# Designing a nanobody against a prophage protein from Gammaproteobacteria

Target, a gammaproteobacterial prophage protein: MIVPVDVNRDEHGYWTHPALTRSGCETPAELCYWLRTHGLECFVMTMRDEATEAFAAGFTDEAPDARGWLLEPPDNDGWFLGSVHDTSDGPVCYWFRNTTKA

Starting nanobody, numbered sequentially along the chain: QVQLVESGGGLVQAGGSLRLSCAASGFTVSSGRMWWYRQAPGKEREWVAAISAGDGTTWYADSVKGRFTISRDNAKNTVYLQMNSLKPEDTAVYYCNVVLDKSLYTTENYWGQGTQVTVSA

Modelled complex:
């Protein structure tokens, strides 16, 4: 069972949940399978869309990072941080939530 | 083998225009985040303009907003920077850069060699 853990973002604002790091996922298909196997749903946010001004201000010598991004979940219903990492389209974060079954 | 080759720099009088080109090989320009940066002598490198992967949303530094336009030609696999109303303070080496996904959690940056733009009073 994947549970929330204390978040400690690095000097660039990045962080990955230890369970996701241990999964060895390298592709979206592997991530999708891992999430399904662990009963997790995932909500994806991009810094470009969620923190447009901080994203623009984050441009530095070479590439923007996530330092200026104040992370807020989509709602108050069971979300915990899965990762904050860079992509070809800027920083992205994953929010995880355990799937509720009826 | 990802490569970026800038061209189009030169000497121009204030108020003039130049168009910089960044010809890409080894990837499709729409698949990566493409930027223009510049570095004047004795100053830190600063970003100038960006174009997003996919949809082509553009962003500009305040110092160039309204004067510079970044664009992309997918058929030529080339990104452009149209620079109008040039000022002496625009004098710099201009670099293009691409950020590409390497894996789910990692990216790689690639830089061109740079092209010199000199704006005389």
């Amino acid at each position: 069972m994947i549970v929330p853990v204390d978040v400690n973002r690095d000097e660039h604002g990045y962080w990955t949940h230890p369970a996701l790091t241990r999964s060895g996922c390298e592709t979206p298909a592997e991530l999708c399978y891992w999430l399904r196997t662990h009963g997790l749903e995932c909500f994806v946010m991009t810094m470009r869309d969620e923190a447009t001004e901080a994203f623009a201000a984050g441009f530095t010598d070479e590439a923007p990072d996530a330092r200026g991004w104040l992370l807020e979940p989509p709602d108050n219903d069971g979300w915990f941080l899965g990762s904050v990492h860079d992509t070809s389209d800027g920083p992205v974060c994953y929010w995880f939530r355990n799937t509720t079954k009826a | 083998q990802v490569q970026l080759v800038e061209s189009g720099g030169g000497l121009v009088q204030a108020g003039g225009s130049l168009r910089l080109s960044c010809a890409a090989s080894g990837f499709t320009v729409s698949s990566g985040r493409m930027w223009w940066y510049r570095q004047a002598p004795g100053k830190e490198r600063e970003w100038v303009a960006a174009i997003s992967a996919g949809d082509g949303t553009t962003w500009y530094a305040d110092s160039v907003k309204g004067r510079f336009t970044i664009s992309r030609d997918n058929a030529k696999n080339t990104v452009y920077l149209q620079m109008n109303s040039l000022k002496p303070e625009d004098t710099a080496v201009y670099y293009c850069n691409v950020v590409l996904d390497k894996s789910l959690y990692t990216t790689e940056n690639y830089w061109g060699q740079g092209t010199q733009v000199t704006v005389s009073a």

Every structure and binding outcome here comes from computation, not from measurement.

## CDR1, CDR3 and the target surface around D86

Q: Is G32N, in the binder's CDR1, predicted to compromise binding?

A: Yes, predicted binding is weaker than in the starting design, which stays the current lead. G32 only grazes target S88, and the mutant has no reliable pose. Glycine may allow a backbone shape or close approach that asparagine cannot.

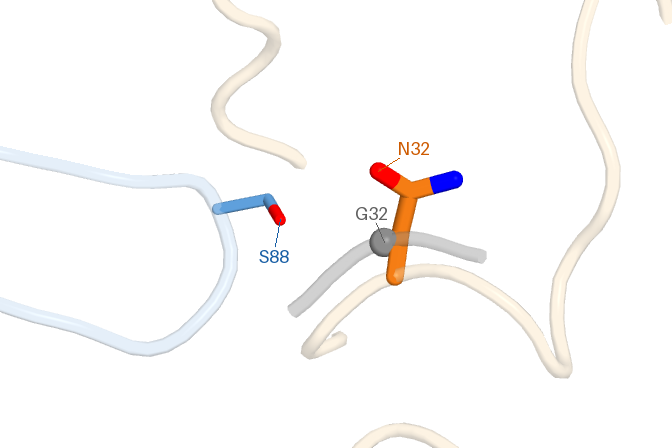
G32N laid onto the earlier pose near target S88, with the old side chain gray, the new one orange and target residues blue. The close-ups each come from a single predicted structure, whose polar contacts are dashed; only those that persist from model to model count as bonds in the text.

Q: In predicted binding, is G32D an improvement or a regression over the current lead?

A: A regression, so G32 stays. Again the model cannot place the binder with confidence. Since neutral and acidic replacements both fare worse, losing glycine is a likelier cause than charge.

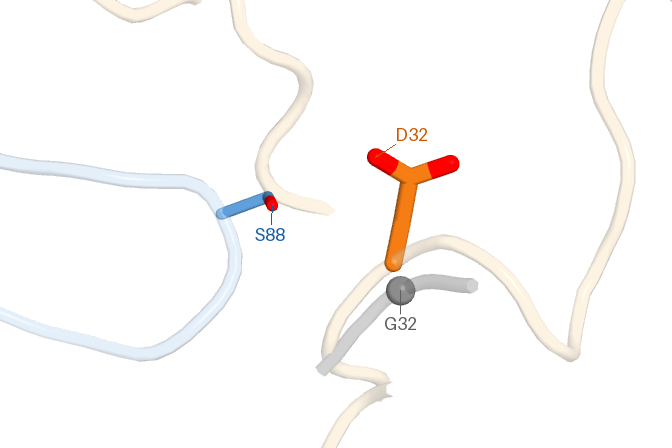
G32D beside target S88.

Q: Would you expect L104W, in CDR3, to loosen the binder's hold on the target?

A: No, the predicted hold tightens, and this mutant becomes the current lead. Leucine packs against target E26, T27, P28 and L31. Tryptophan leaves T27 and P28 but reaches L20, C25, S83, H85 and Y94. It keeps the backbone hydrogen bond with E26 and adds bonds to the C25 backbone and to H85, while binder Y105 gives up target L20. The broad indole ring probably fills this space between helix and strand residues better than leucine.

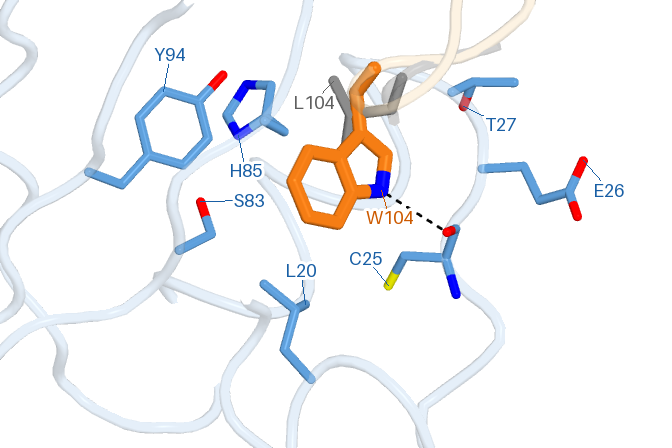
L104W among target L20, C25, E26, T27, S83, H85 and Y94.

Q: Does the model suggest that T107H, also in CDR3, compromises binding?

A: Yes, severely, and T107 is kept. Threonine hydrogen-bonds to target D86 and rests against D86 and T87, whereas the mutant yields no trustworthy complex. Histidine can also donate a hydrogen bond, but its ring may be too large for a spot that suits a short hydroxyl side chain.

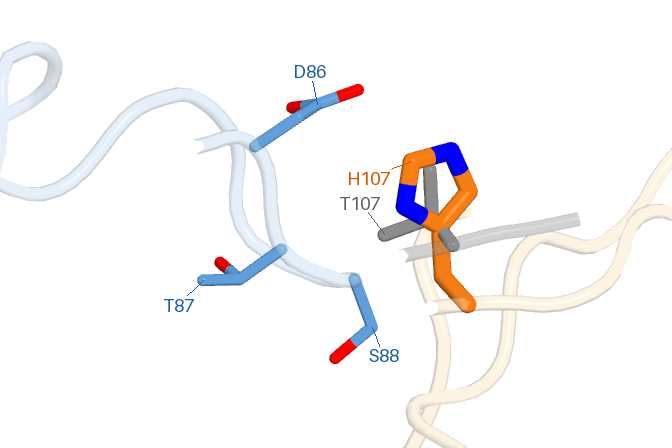
T107H near target D86, T87 and S88.

Q: Does R33I, in CDR1, improve on the current lead's predicted binding or fall behind it?

A: It falls far behind and is dropped. R33 forms a salt bridge with target D86, a hydrogen bond to the T87 backbone and a backbone-to-backbone bond with S88. The mutant's pose is uncertain. Isoleucine cannot make those side-chain bonds and presumably offers too little in exchange.

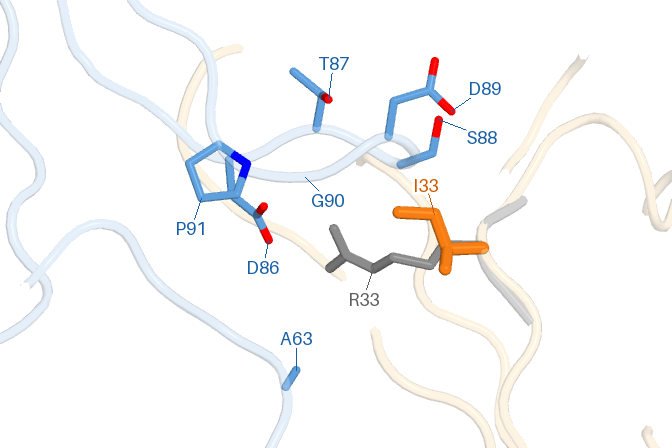
R33I laid onto the earlier pose near target D86, T87 and S88.

## CDR3 by target E26 and H85, and the CDR1 residues alongside

Q: Would you expect Y105T, in CDR3, to loosen the hold?

A: Yes, the modelled hold loosens, so Y105 stays. Both side chains touch target H85, and the losses appear next door. Binder S103 leaves target E26, while binder W104 loses its backbone bond with E26 and its packing on target S83. Position 105 seems to influence how its neighbors sit.

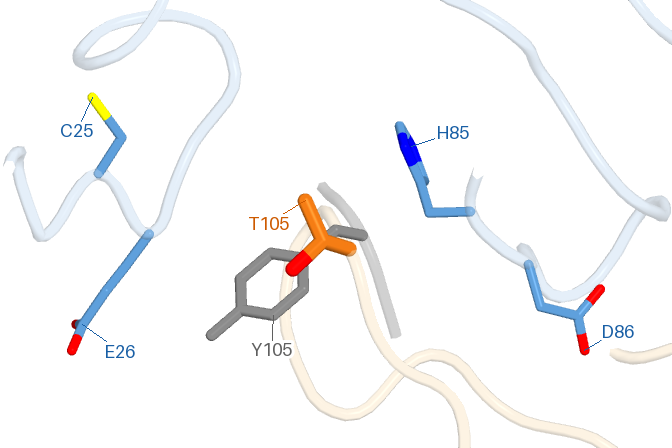
Y105T with target C25, E26, H85 and D86.

Q: Is binding predicted to suffer with S103N, in the same loop?

A: No, predicted binding is about the same, and the current lead keeps S103. Serine and asparagine both lie against target E26. Either small polar side chain appears adequate beside this acidic loop residue.

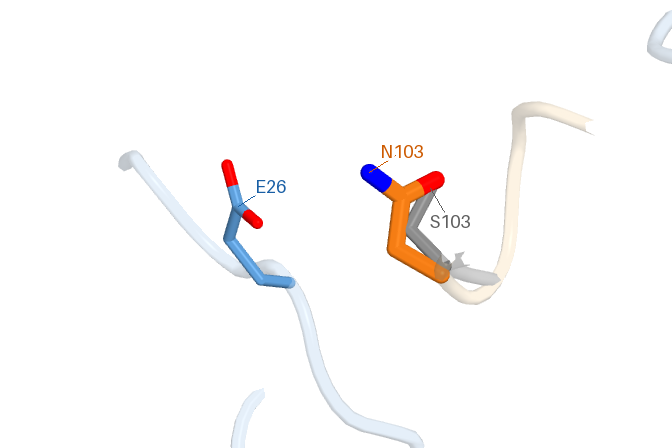
S103N beside target E26.

Q: For predicted binding, is Y105G an improvement or a regression?

A: A large regression, and it is discarded. Tyrosine packs against target H85, but with glycine no dependable pose emerges. Removing the side chain forfeits that packing and may leave the loop too flexible to position binder W104.

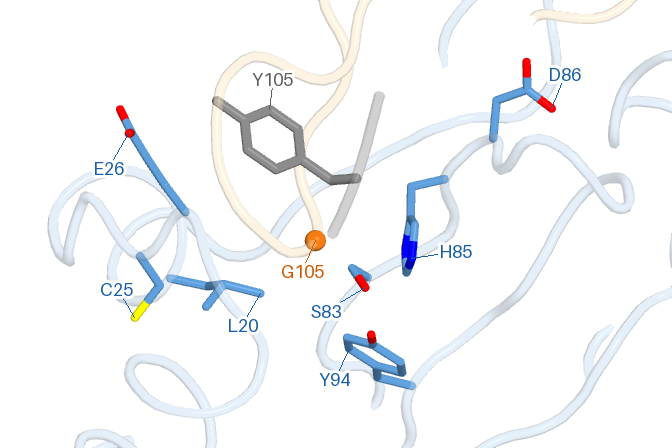
Y105G near target L20, E26, H85 and D86.

Q: Would you expect S31E in CDR1, combined with L100T and W104Y in CDR3, to loosen the hold?

A: Yes, the predicted hold is far looser, and none of these substitutions is kept. S31 and L100 only brush target S88, while W104 is extensively packed around target L20, L31, H85 and Y94. The mutant cannot be placed reliably. Losing the indole is a plausible cause, but the substitutions come together, so none can be singled out.

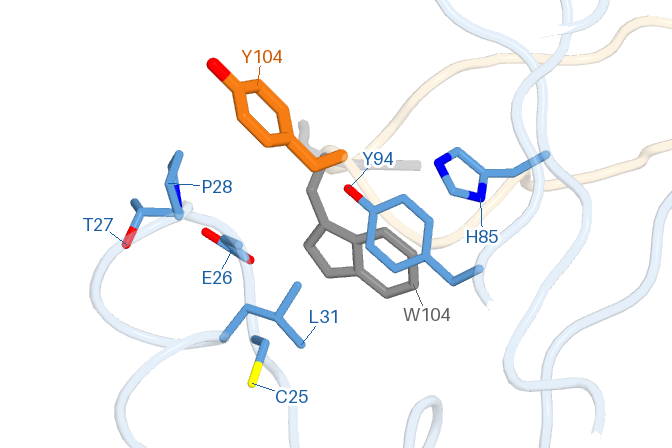
W104Y among target C25, E26, P28, L31, H85 and Y94.

Q: Does Y105L compromise binding in the model?

A: Yes, badly, so the current lead stands. Tyrosine's contact with target H85 gives way to an unresolved pose. Leucine retains hydrophobic bulk, so bulk alone seems insufficient here; shape or a polar group may matter.

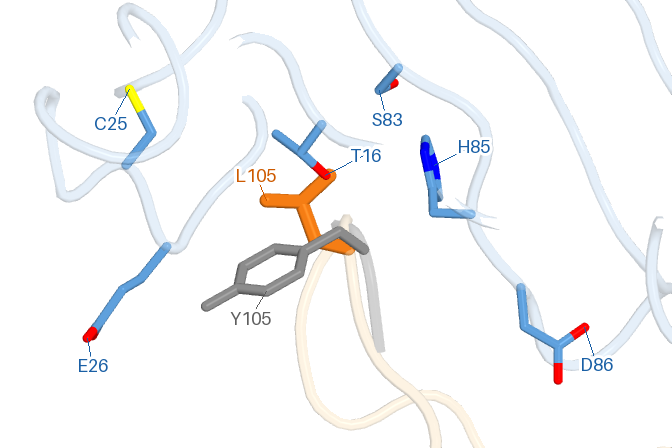
Y105L near target T16, E26, H85 and D86.

Q: Is R33P, in CDR1, a step forward or back for predicted binding?

A: A long step back, and R33 stays. No credible complex is found. Proline removes the side chain that bonds to target D86 and T87. It also constrains the backbone and has no amide hydrogen, which could disturb the pairing with target S88.

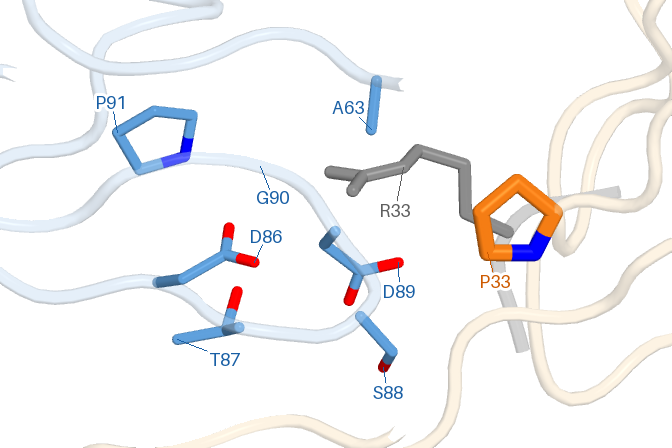
R33P near target D86, T87 and S88.

## From CDR2 at target R48 across to CDR3

Q: Would you expect S52R, in CDR2, to loosen the hold?

A: Yes, the computed hold is much looser, and the substitution is rejected. In the current lead, S52 sits at the edge of contact with target R48 and D89. Arginine presses against both, bringing its positive charge close to that of R48. The salt bridge from binder D55 to target R48 disappears, although binder R33 gains packing on target S88. Repulsion and the lost bridge probably outweigh the added contact.

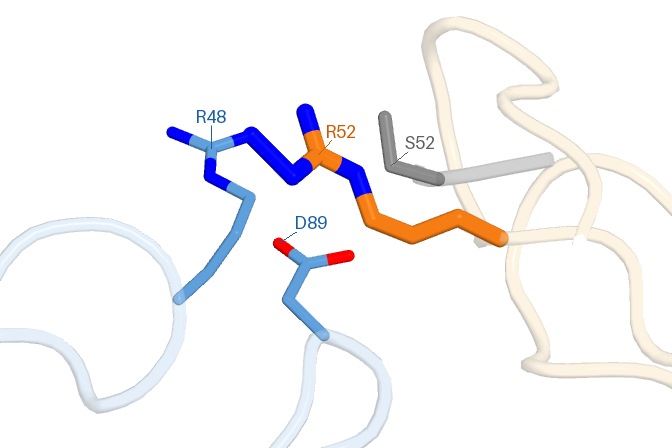
S52R with target R48 and D89.

Q: Is Y105N, in CDR3, predicted to compromise binding?

A: No, it strengthens predicted binding and joins W104 in the current lead. Asparagine packs against target H85 as tyrosine does, and binder A53 gains contact with target D89. These contacts do little to explain the gain. A compact amide may suit the loop's shape and polar surroundings, though smallness or polarity alone cannot be the reason, since threonine fares worse.

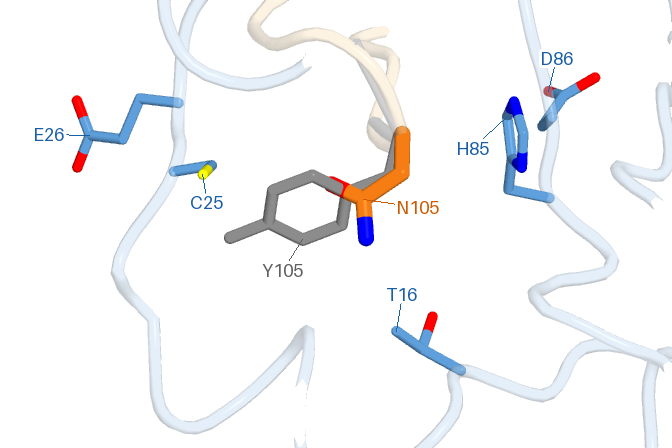
Y105N with target T16, C25, E26, H85 and D86.

Q: In predicted binding, is R33Q, in CDR1, an improvement or a regression?

A: A large regression, leaving the current lead unchanged. The mutant has no convincing pose. Glutamine can form hydrogen bonds, but it is shorter than arginine and cannot form the salt bridge with target D86. Like isoleucine and proline, it apparently gives up arginine's contacts without replacing them.

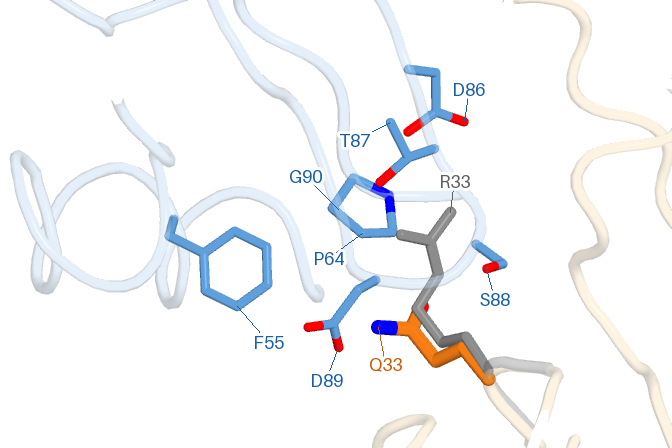
R33Q laid onto the earlier pose near target F55, D86, T87 and S88.

Q: Would you expect W104V, in CDR3, to loosen the hold?

A: Yes, the predicted hold loosens greatly, so W104 stays. Valine keeps the backbone bond with target E26, and its backbone also bonds to H85 and Y94. Its side chain, however, touches only T27, P28 and L31, giving up tryptophan's packing on T16, L20, C25, E26, S83, H85 and Y94. Binder T107 loses its bond to target D86 and binder A53 leaves target D89, while binder D101 gains target T87. Backbone bonds apparently cannot make up for an underfilled space.

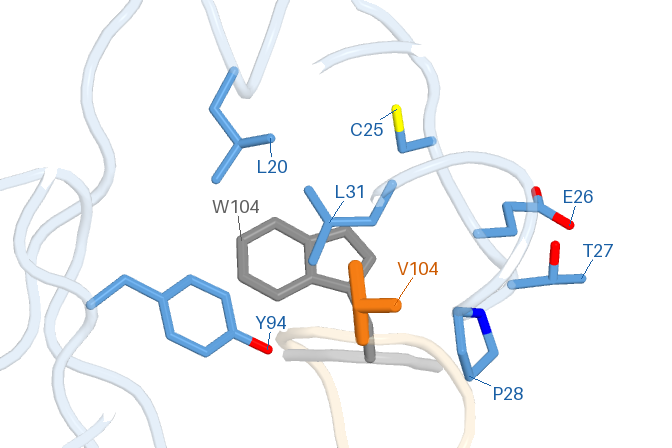
W104V among target L20, C25, E26, T27, P28, L31 and Y94.

Q: Does W59I, in CDR2, compromise predicted binding?

A: Yes, predicted binding weakens, and the tryptophan is retained. Binder W59 spans target R48, F55 and F59, whereas isoleucine reaches only F59. Binder A53 also loses target D89. A wide aromatic face probably suits this patch because it can lie against both arginine and phenylalanine side chains.

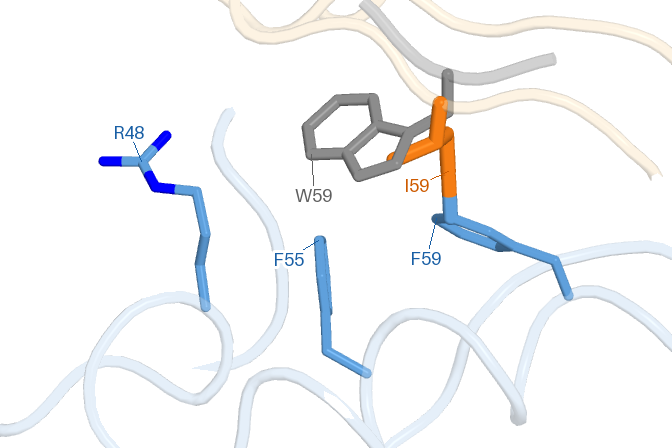
W59I with target R48, F55 and F59.

Q: Is T57I, also in CDR2, better or worse than the current lead in predicted binding?

A: Neither; it performs on par, and T57 stays. Threonine hydrogen-bonds to target R48, which isoleucine merely skims, and binder A53 again leaves target D89. Neither contact seems to contribute much, perhaps because binder D55 already provides R48 with a charged partner.

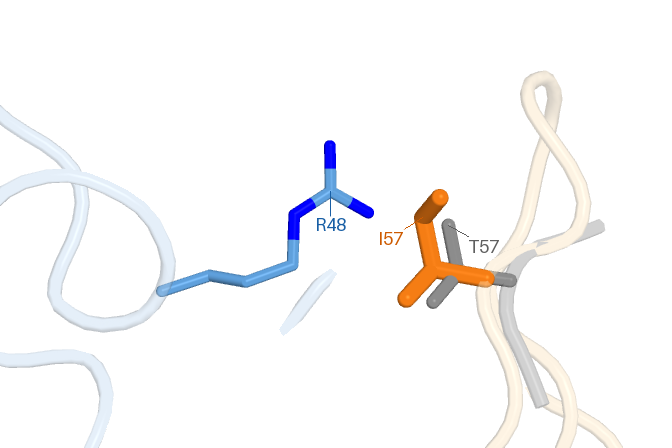
T57I beside target R48.

## The target's F59 patch and S88 loop

Q: Would you expect R33F and W35L in CDR1, together with L100R in CDR3, to loosen the hold?

A: No, the predicted hold is far tighter, and the current lead takes up all three. Position 33 exchanges its bonds to target D86, T87 and S88 for phenylalanine packing against F55, F59, A63 and S88. Position 35 goes from touching target F59 and P64 to touching F59 and A63. Position 100 only grazes target S88, before and after.

The binder's framework also engages. Y37 packs on target D61 and bonds to the A63 backbone, and R45 bonds to the D61 backbone, while binder A53 loses target D89. Aromatic packing may replace what arginine supplied at position 33, with the smaller L35 making room, but no substitution can be credited on its own.

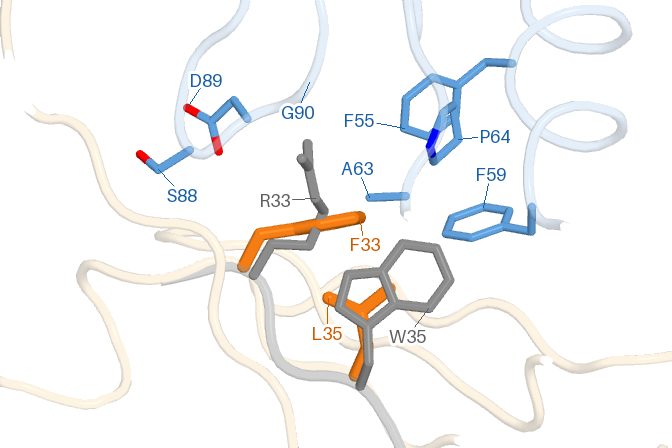
R33F and W35L near target F55, F59, A63, P64 and S88.

Q: Is R100S, in CDR3, predicted to compromise binding?

A: Yes, severely, so R100 stays. Arginine hardly touches target S88, yet with serine the model finds no reliable pose. Direct contacts do not explain this. A long side chain may support the binder's loops, or a positive charge may suit the acidic target. The result shows that the position matters, but not that arginine beats the original leucine.

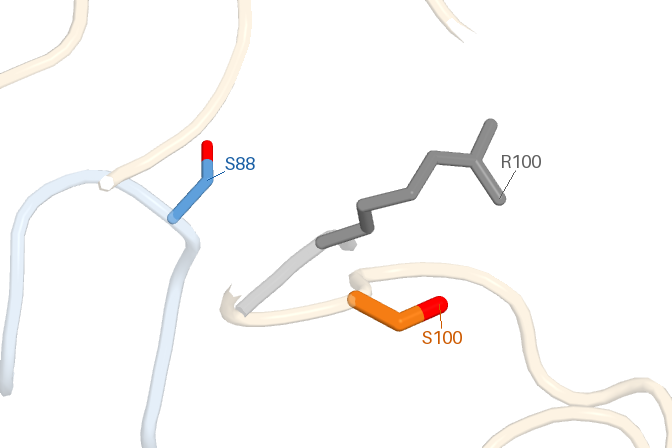
R100S laid onto the earlier pose near target S88.

## What this target wants from a binder

The best design carries R33F, W35L, L100R, L104W and Y105N. Its modelled interface is confident, and its predicted binding is far better than that of the starting nanobody.

Final sequence: QVQLVESGGGLVQAGGSLRLSCAASGFTVSSGFMLWYRQAPGKEREWVAAISAGDGTTWYADSVKGRFTISRDNAKNTVYLQMNSLKPEDTAVYYCNVVRDKSWNTTENYWGQGTQVTVSA

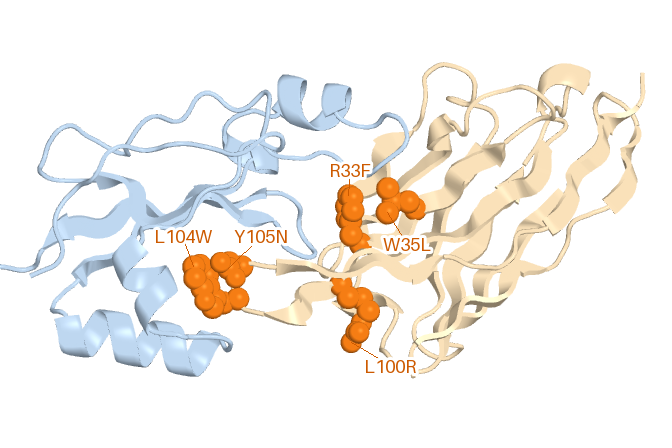
The whole final complex, with the target pale blue, the binder pale orange and side chains that differ from the start as orange spheres.

In CDR3, the predictions favor tryptophan at 104, packed among target L20, L31, H85 and Y94 and bonded to the C25 and E26 backbone. Asparagine is the best residue tried at 105, where the final model shows it touching target H85 and hydrogen-bonding to T16. Threonine at 107 supplies a short hydroxyl for target D86. Binder D101 bonds to target S88, though its importance is untested.

Around target F55, F59 and A63, the predictions favor aromatic and hydrophobic packing from binder W59 and from F33 and L35, a pair tested only together and with R100. Target R48 is met by the acidic binder D55. Binder position 103 tolerates serine or asparagine, and 57 tolerates threonine or isoleucine.

The predictions argue against arginine at binder position 52, beside target R48, and against smaller aliphatic side chains at 59 or 104. They also disfavor isoleucine, proline or glutamine at 33, threonine, glycine or leucine at 105, and histidine at 107. Finally, they favor keeping binder G32 and R100, where slight contact with the target does not mean freedom to substitute.